Designing a three-helix minibinder against a DUF433 domain protein, one replacement at a time

The target is a DUF433 domain-containing protein from the PVC group of bacteria; DUF stands for "domain of unknown function". The sequence used here may be only one domain of the full protein.

Target sequence: MATTAYRYLVRLPGVCQERTIVEGTRIGVHDVVGLIVNGATLEDVLRSFPDLSRAQVYECLAYYEDHRTEIDALVADQMAGPSA

The site is formed by two helical stretches and the loops around them. One stretch includes His30, Asp31, Leu35 and Asn38, with Asp44 and Ser48 further along the chain. The other is near the end of the chain, at Asp77, Gln78, Met79 and Ala80. Loop residues such as Val15, Cys16, Gln17, Arg26, Gly39 and Phe49 complete the surface. It is a mixed site: greasy patches at Leu35, Phe49 and Met79, and a positive charge at Arg26.

The binder is a 93-residue bundle of three helices.

Starting design: SRAERLRAMIERQIARAREEIAEIEADPERDEALIKHLLSSIDSMERLLGLLDKLEAAGADDEAILAIQIELYMIVYNQRQRVDEYRERRAAR

Predicted structure:
């Protein structure tokens, strides 16, 4: 399990608190996942983040499947305390 | 209900934004643009509360309510980006 296993995802020193983001953006995996877990569709995500491709969004979801505890905590923190 | 949870969520985010405005106003290096951004976000969230009330009164389905939830999430996303960057700059002084 290596951080370089993902084509579109990076962690950068000093960027977004070193959270996993889509390369070339400041959009975190947790930003994409937060929409999905709250009932948004793939098309809703693409509309909300027009700079992301489907492939990039799918890789965020794949990352989430292997990193649920990490991403669930980040989603909860983003909505100011427990939101689910 | 879904609408009740969403209303509570919007109200929480308005309160959070007001607290963050107070934090920024207390900083001697006051970031006026960020304050204006957060005030605009509060206006947007207050409009979402009004829209939610109208949708509930009209008997709107969960899809219409979901659209409000997605808009709220995007407002919060933009606020987190701006406020986090501000806090990082402040910590670096």
């Amino acid at each position: 399990m290596a951080t370089t296993a993902y084509r579109y995802l990076v962690r950068l020193p000093g960027v977004c608190q070193e959270r996993t983001i889509v390369e070339g953006t400041r959009i975190g995996v947790h930003d994409v996942v937060g929409l999905i877990v709250n009932g948004a569709t793939l098309e809703d995500v693409l509309r909300s983040f027009p700079d992301l491709s489907r492939a990039q969004v799918y890789e965020c979801l794949a990352y989430y499947e292997d990193h649920r505890t990490e991403i669930d905590a980040l989603v909860a923190d983003q909505m100011a305390g427990p939101s689910a | 209900s879904r609408a009740e949870r969403l209303r509570a969520m919007i109200e929480r985010q308005i309160a959070r934004a007001r607290e963050e405005i107070a934090e920024i106003e207390a900083d001697p290096e006051r970031d006026e643009a960020l304050i204006k951004h957060l005030l605009s976000s509060i206006d947007s969230m207050e409009r979402l509360l009004g829209l939610l009330d109208k949708l509930e009164a009209a008997g709107a389905d969960d899809e219409a309510i979901l659209a409000i939830q997605i808009e709220l999430y995007m407002i919060v996303y933009n606020q987190r980006q701006r406020v986090d960057e501000y806090r990082e700059r402040r910590a670096a002084r």

Helices 1 and 3 of the binder face the target, while helix 2 sits behind them. On helix 3, Ile70, Leu72, Met74 and Val76 make mostly greasy contacts, and Glu85 pairs with the target's Arg26. On helix 1, Arg12, Gln13 and Arg16 reach the target's Gln78 to Ala80 stretch. The structures are computed, not measured, and every effect reported below rests on how a structure prediction model scored the interface. In each round, the parent is the best design so far.

Round 1 tested V76W on helix 3. Computed binding went down sharply, and the parent stayed. Val76 had been nestled against the target's Gln78 and Met79. With Trp76, the model could not settle on a trustworthy placement, so there were no new contacts to read. Tryptophan is much larger than valine, and crowding is a likely reason.

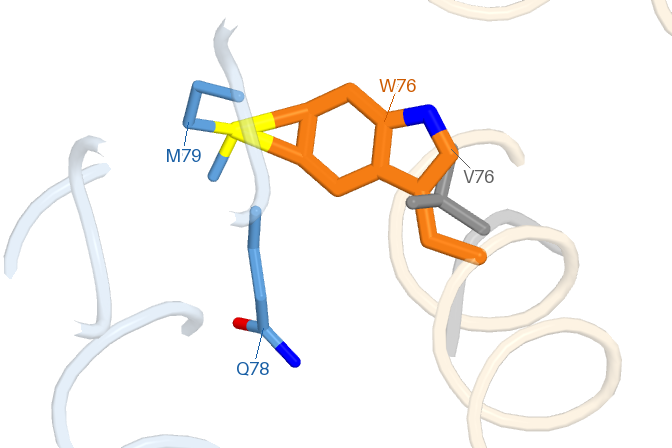
Close-up of V76W, with the old side chain in gray, the new one in orange and the target's Gln78 and Met79 in blue. The close-ups each come from a single predicted structure, whose polar contacts are dashed; the text counts only contacts that most of the models share.

Round 2 combined three helix 3 replacements, Q69H, I70K and Y73N. Together they were predicted to destabilize the complex severely, so the parent was kept. Gln69 had hydrogen-bonded to the target's Asn38, Ile70 had rested on Leu35, Ala40 and Asp44, and Tyr73 had touched Met79 and bonded to the backbone of His30 and Asp31. None of this survived in a reliable model. Trading greasy Ile70 for a charged lysine may have hurt, but the round cannot separate the three.

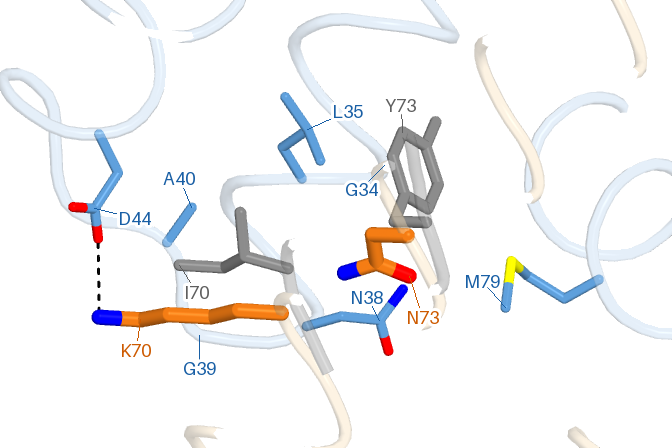
Close-up of Y73N and I70K, with the target's Gly34, Leu35, Asn38, Gly39, Ala40, Asp44 and Met79.

Next came A8E, on helix 1. This replacement was predicted to boost binding, and it became part of the parent. Neither Ala8 nor Glu8 had a steady contact with the target. The changes appeared elsewhere: Arg12 now lay against the target's Gly81, Ala15 against Pro82, and Gln13 bonded to the backbone of Ala80. The contacts do not show how a glutamate at position 8 would bring this about.

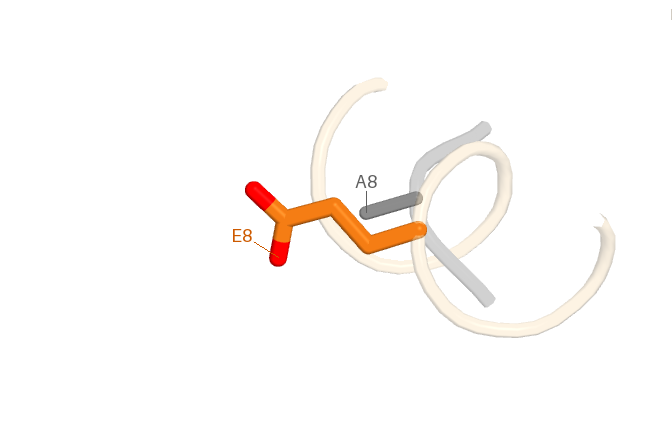
Close-up of A8E, where no target residue is close enough to be drawn.

Round 4 made three replacements at once: R12F on helix 1, with Y73S and Q81N on helix 3. Computed binding went up, and all three were carried forward. Phe12 covered the target's Met79, Ala80 and Gly81, where Arg12 had reached only Gly81. Ser73 kept just a faint contact with Leu35 and Met79, well short of what Tyr73 had made. Asn81 still bonded to the Arg26 side chain but lost the bond to its backbone. The broader greasy contact of Phe12 may have helped, though no single replacement can be credited.

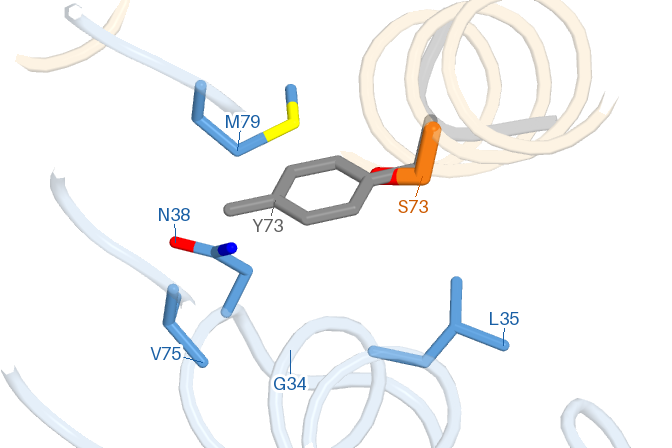
Close-up of Y73S, with the target's Gly34, Leu35, Asn38, Val75 and Met79.

E85N, on helix 3, was the replacement in round 5. It was predicted to diminish binding, and the parent did not change. Glu85 had lain along the target's Arg26, whereas Asn85 only grazed it. Asparagine is neutral, so the likely cost was a negative charge beside a positive one. Tyr77 also lost its bond to the Arg26 backbone, while Glu88 picked up a contact with Val15.

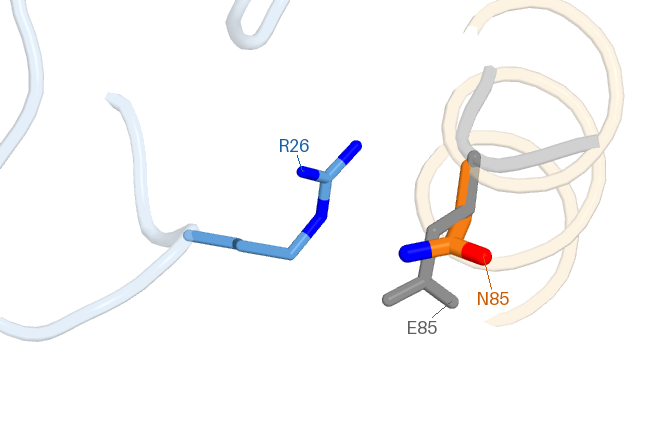
Close-up of E85N, with the target's Arg26.

Round 6 returned to position 73 with S73A. The swap was predicted to destabilize the complex, so Ser73 stayed. Both side chains made only slight contact with the target's Leu35 and Met79, so the local picture hardly changed. Further away, Gln69 lost its contact with Asn38 and Tyr77 its bond to the Arg26 backbone. Alanine lacks serine's polar hydroxyl, but the contacts do not show that group at work on the target, and the cause remains unclear.

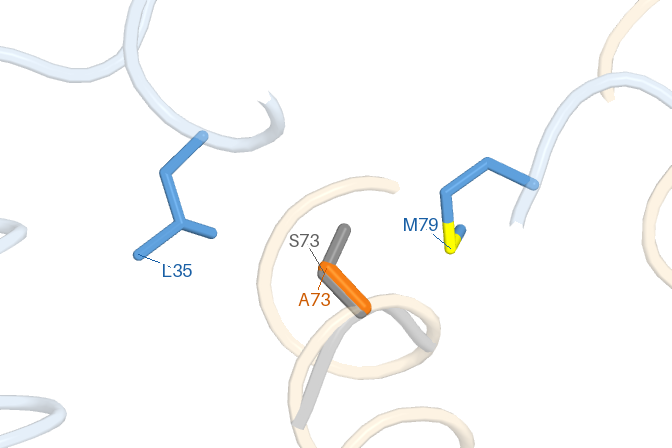
Close-up of S73A, with the target's Leu35 and Met79.

In round 7, R2K and Q13M on helix 1 were combined with E88Y on helix 3. Computed binding went down by a large margin, and the parent was retained. Arg2 had bonded to the backbone of the target's Asn38, Gln13 to the backbone of Gln78 and Met79, and Glu88 to the backbone of Cys16 while pairing with Arg26. The new model was too uncertain to show replacements for these contacts. Methionine cannot hydrogen-bond as glutamine does, and tyrosine lacks glutamate's charge; either loss could have contributed.

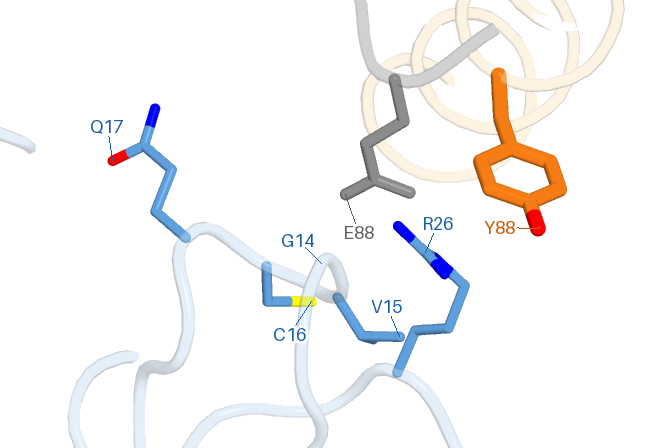
Close-up of E88Y, with the target's Gly14, Val15, Cys16, Gln17 and Arg26.

Y77I, N81E and D84E, all on helix 3, were tried together in round 8. The trio was predicted to diminish binding greatly, and none of it was kept. Tyr77 had covered the target's Ile27, Asp31 and Phe49 and bonded to the Arg26 backbone; Asn81 had held Arg26, and Asp84 had lightly met Gln17 and Arg26. No dependable arrangement replaced them. Isoleucine has no aromatic ring to offer Phe49, which is one possible reason, but the three changes cannot be untangled.

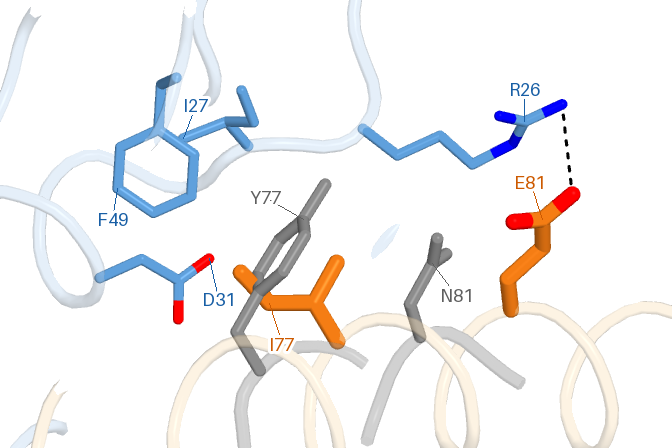
Close-up of Y77I and N81E, with the target's Arg26, Ile27, Asp31 and Phe49.

Round 9 took position 84 alone, with D84N. Computed binding went down, and Asp84 remained in the parent. Both side chains made the same light contact with the target's Gln17 and Arg26, so shape says little here. What did change was charge: asparagine is neutral, and a negative group near Arg26 was probably worth having. The Tyr77 bond to the Arg26 backbone disappeared as well.

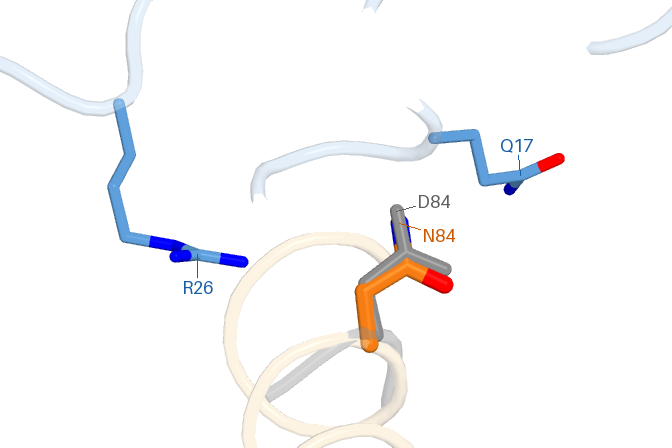
Close-up of D84N, with the target's Gln17 and Arg26.

M74R, on helix 3, followed in round 10. It was predicted to destabilize the complex strongly, and Met74 was kept. The methionine had rested on the target's Ser48 and Phe49. Arg74 still met Ser48 but lost Phe49. A charged side chain is probably a poor stand-in for a greasy one beside that aromatic ring.

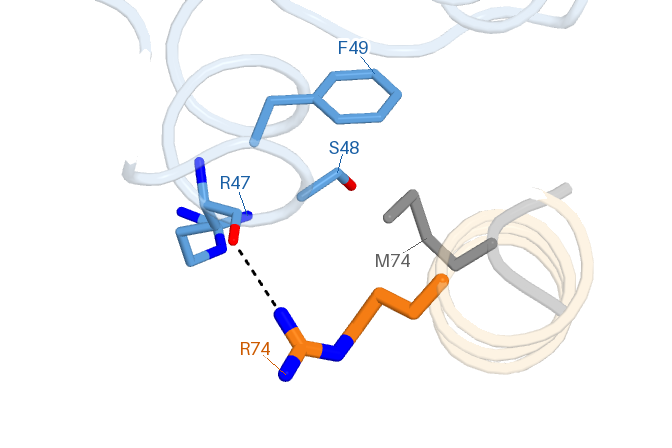
Close-up of M74R, with the target's Arg47, Ser48 and Phe49.

Round 11 tested L72H, also on helix 3. The result was a predicted loss of binding, and the parent stood. Leu72 had sat firmly against the target's Met79, and His72 made only passing contact with it. Histidine is more polar than leucine and probably suits a greasy neighbor less well. Gln69 gained a hydrogen bond to Asn38, but Arg16 lost its bond to the Gln78 backbone.

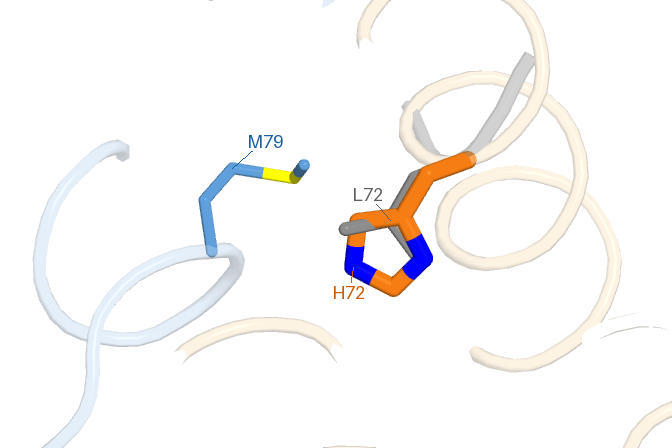
Close-up of L72H, with the target's Met79.

For round 12 the replacement was Q69I, on helix 3. It was predicted to stabilize the complex and joined the parent. Gln69 had been lying against the target's Asn38 without a hydrogen bond, and Ile69 kept that contact. Since the glutamine's polar end was making no bond there, a greasier side chain may simply have filled the spot better. The gain came even though Arg2 lost its bond to the Asn38 backbone.

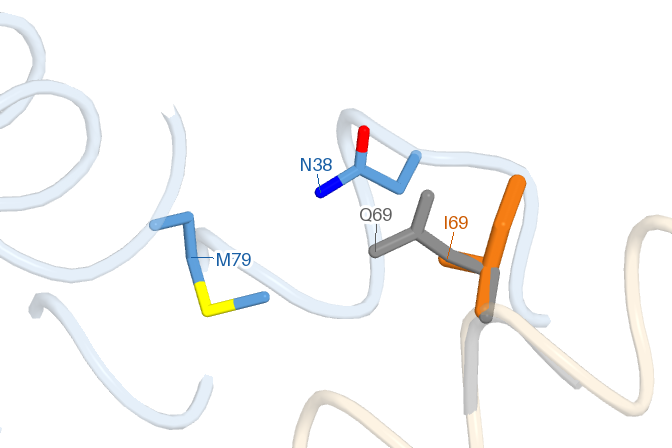
Close-up of Q69I, with the target's Asn38 and Met79.

Round 13 examined Y77F on helix 3. Computed binding was essentially unchanged, and the parent kept Tyr77. Phe77 held the same contacts with the target's Ile27, Asp31 and Phe49, losing only the hydrogen bond to the Arg26 backbone. The two side chains differ by one hydroxyl, so the aromatic ring seems to matter more than that bond.

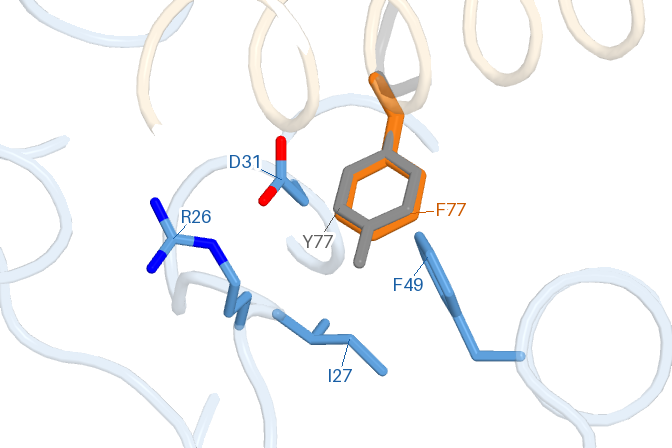
Close-up of Y77F, with the target's Arg26, Ile27, Asp31 and Phe49.

Round 14 moved to helix 2 with M45L. The predicted effect was negligible, and Met45 stayed. Neither side chain had a steady contact with the target. The two are similar in size and both greasy, which fits the flat result.

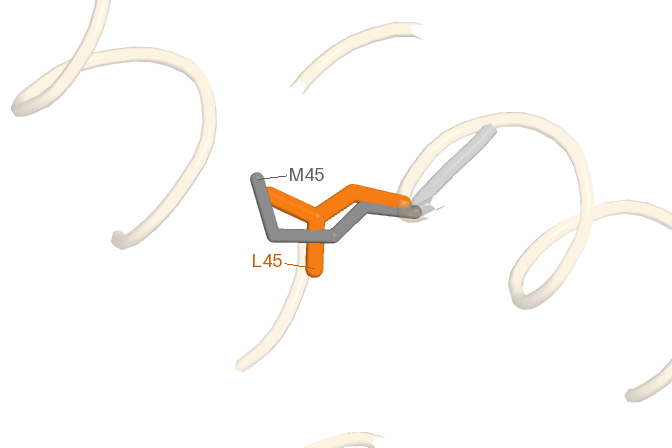
Close-up of M45L, where no target residue is close enough to be drawn.

E88D, near the end of helix 3, was the subject of round 15. Computed binding held about level, so the parent was left as it was. Glu88 had bonded to the Cys16 backbone and paired with the target's Arg26, while Asp88 only brushed Arg26. Aspartate has the same charge on a shorter side chain, which may explain the weaker contact. Small shifts elsewhere went both ways: Leu66 gained Ala40, for example, while Asn81 lost its bond to Arg26.

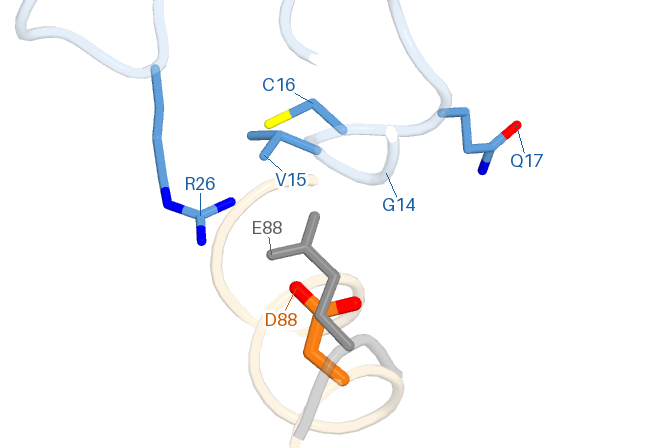
Close-up of E88D, with the target's Gly14, Val15, Cys16, Gln17 and Arg26.

Round 16 replaced a greasy residue with a more polar one, L66T on helix 3. Predicted binding barely moved, and Leu66 was retained. Both side chains lay against the target's Gly39, and Phe12 gained a contact with Met79. Glycine has no side chain to engage, which may be why this position was tolerant.

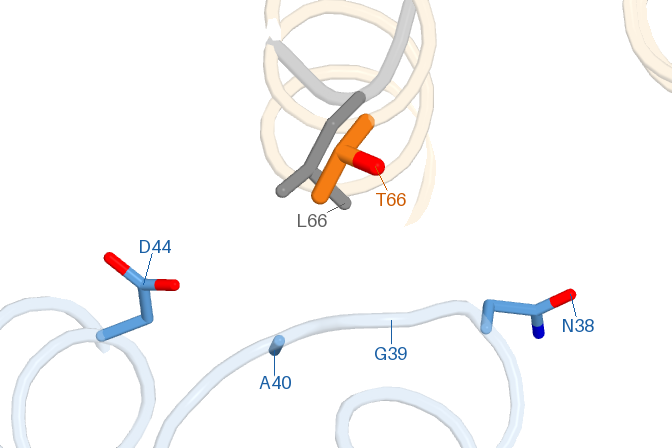
Close-up of L66T, with the target's Asn38, Gly39, Ala40 and Asp44.

R80M, on helix 3, came next. It was predicted to diminish binding severely, and Arg80 stayed in the parent. The arginine had rested on the target's Gln78; Met80 sat on Arg26 instead. Phe12 lost Gly81, and Gln13 lost its bond to the Met79 backbone. Methionine has neither arginine's charge nor its hydrogen-bonding ability, and a greasy chain beside Arg26 is probably a poor match.

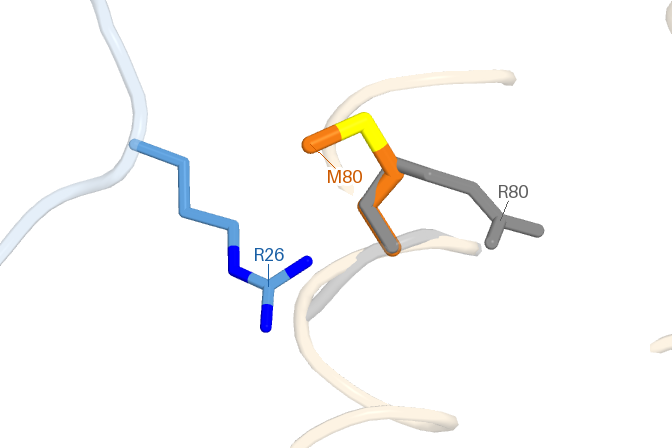
Close-up of R80M, with the old binder laid onto the new pose and the target's Arg26 drawn.

Round 18 went back to helix 2 with L38I. Computed binding went up, and Ile38 entered the parent. The residue had no steady contact with the target before or after. Across the interface, Arg80 moved from Gln78 to bond with His30 and the Arg26 backbone, and Leu66 reached Ala40, while Tyr77 and Asn81 each lost a bond to Arg26. A subtle effect on how the helices fit together is possible, but the contacts do not establish it.

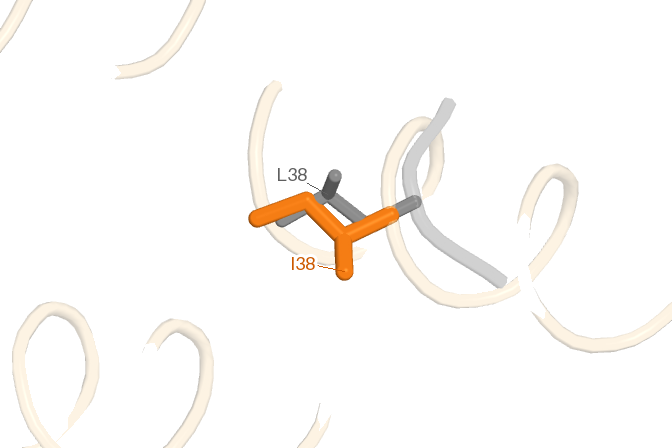
Close-up of L38I, where no target residue is close enough to be drawn.

Round 19 tried I70L on helix 3. This was predicted to destabilize the complex, and Ile70 was kept. Leu70 still met the target's Ala40 and Asp44 but lost Leu35. The two side chains are equally greasy and the same size, so their different shapes may account for the lost contact. Arg80 also returned to Gln78, giving up its bonds to His30 and the Arg26 backbone.

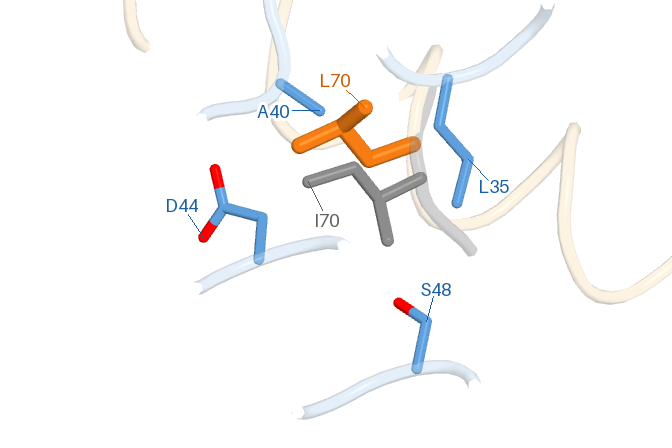
Close-up of I70L, with the target's Leu35, Ala40, Asp44 and Ser48.

The parent after round 18 was therefore the best design overall. It carried A8E, R12F, L38I, Q69I, Y73S and Q81N, and its predicted binding was far better than the starting design's.

Final design: SRAERLREMIEFQIARAREEIAEIEADPERDEALIKHILSSIDSMERLLGLLDKLEAAGADDEAILAIIIELSMIVYNQRNRVDEYRERRAAR

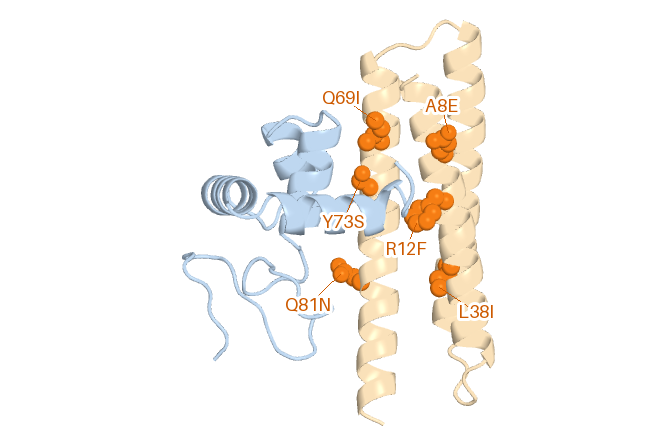
The whole final complex, with the target in pale blue, the binder in pale orange and the side chains that differ from the start as orange spheres.

What does this target want from a binder? The predictions favor a greasy strip along helix 3, with each side chain suited to its place. Position 70 favored isoleucine over leucine, position 72 leucine over histidine, and position 74 methionine over arginine. Position 76 needed something compact like valine, not tryptophan. Isoleucine did better than glutamine at 69. Position 77 accepted tyrosine or phenylalanine equally, which points to an aromatic ring; isoleucine appeared there only in a failed combination, so it was never judged alone.

Around the target's Arg26, the predictions favored negative charge at positions 85 and 84, since neutral asparagine cost binding at both. Position 88 tolerated either glutamate or aspartate. Arginine at 80 looked important, and methionine was a poor substitute.

Other lessons are less certain. Phenylalanine at 12 and asparagine at 81 arrived together with serine at 73, so their separate worth is unknown, although serine later did better than alanine at 73. Gln13 bonds to the backbone near Met79, but its replacement was tested only in a group. Position 66 was forgiving. Positions 8 and 38 improved the prediction without touching the target, so residues away from the interface deserve testing too. The main things to avoid were charge against the greasy patch at Phe49, excess bulk beside Gln78 and Met79, and the loss of negative charge near Arg26. Whether any of these designs truly binds remains unknown until it is tested in the laboratory.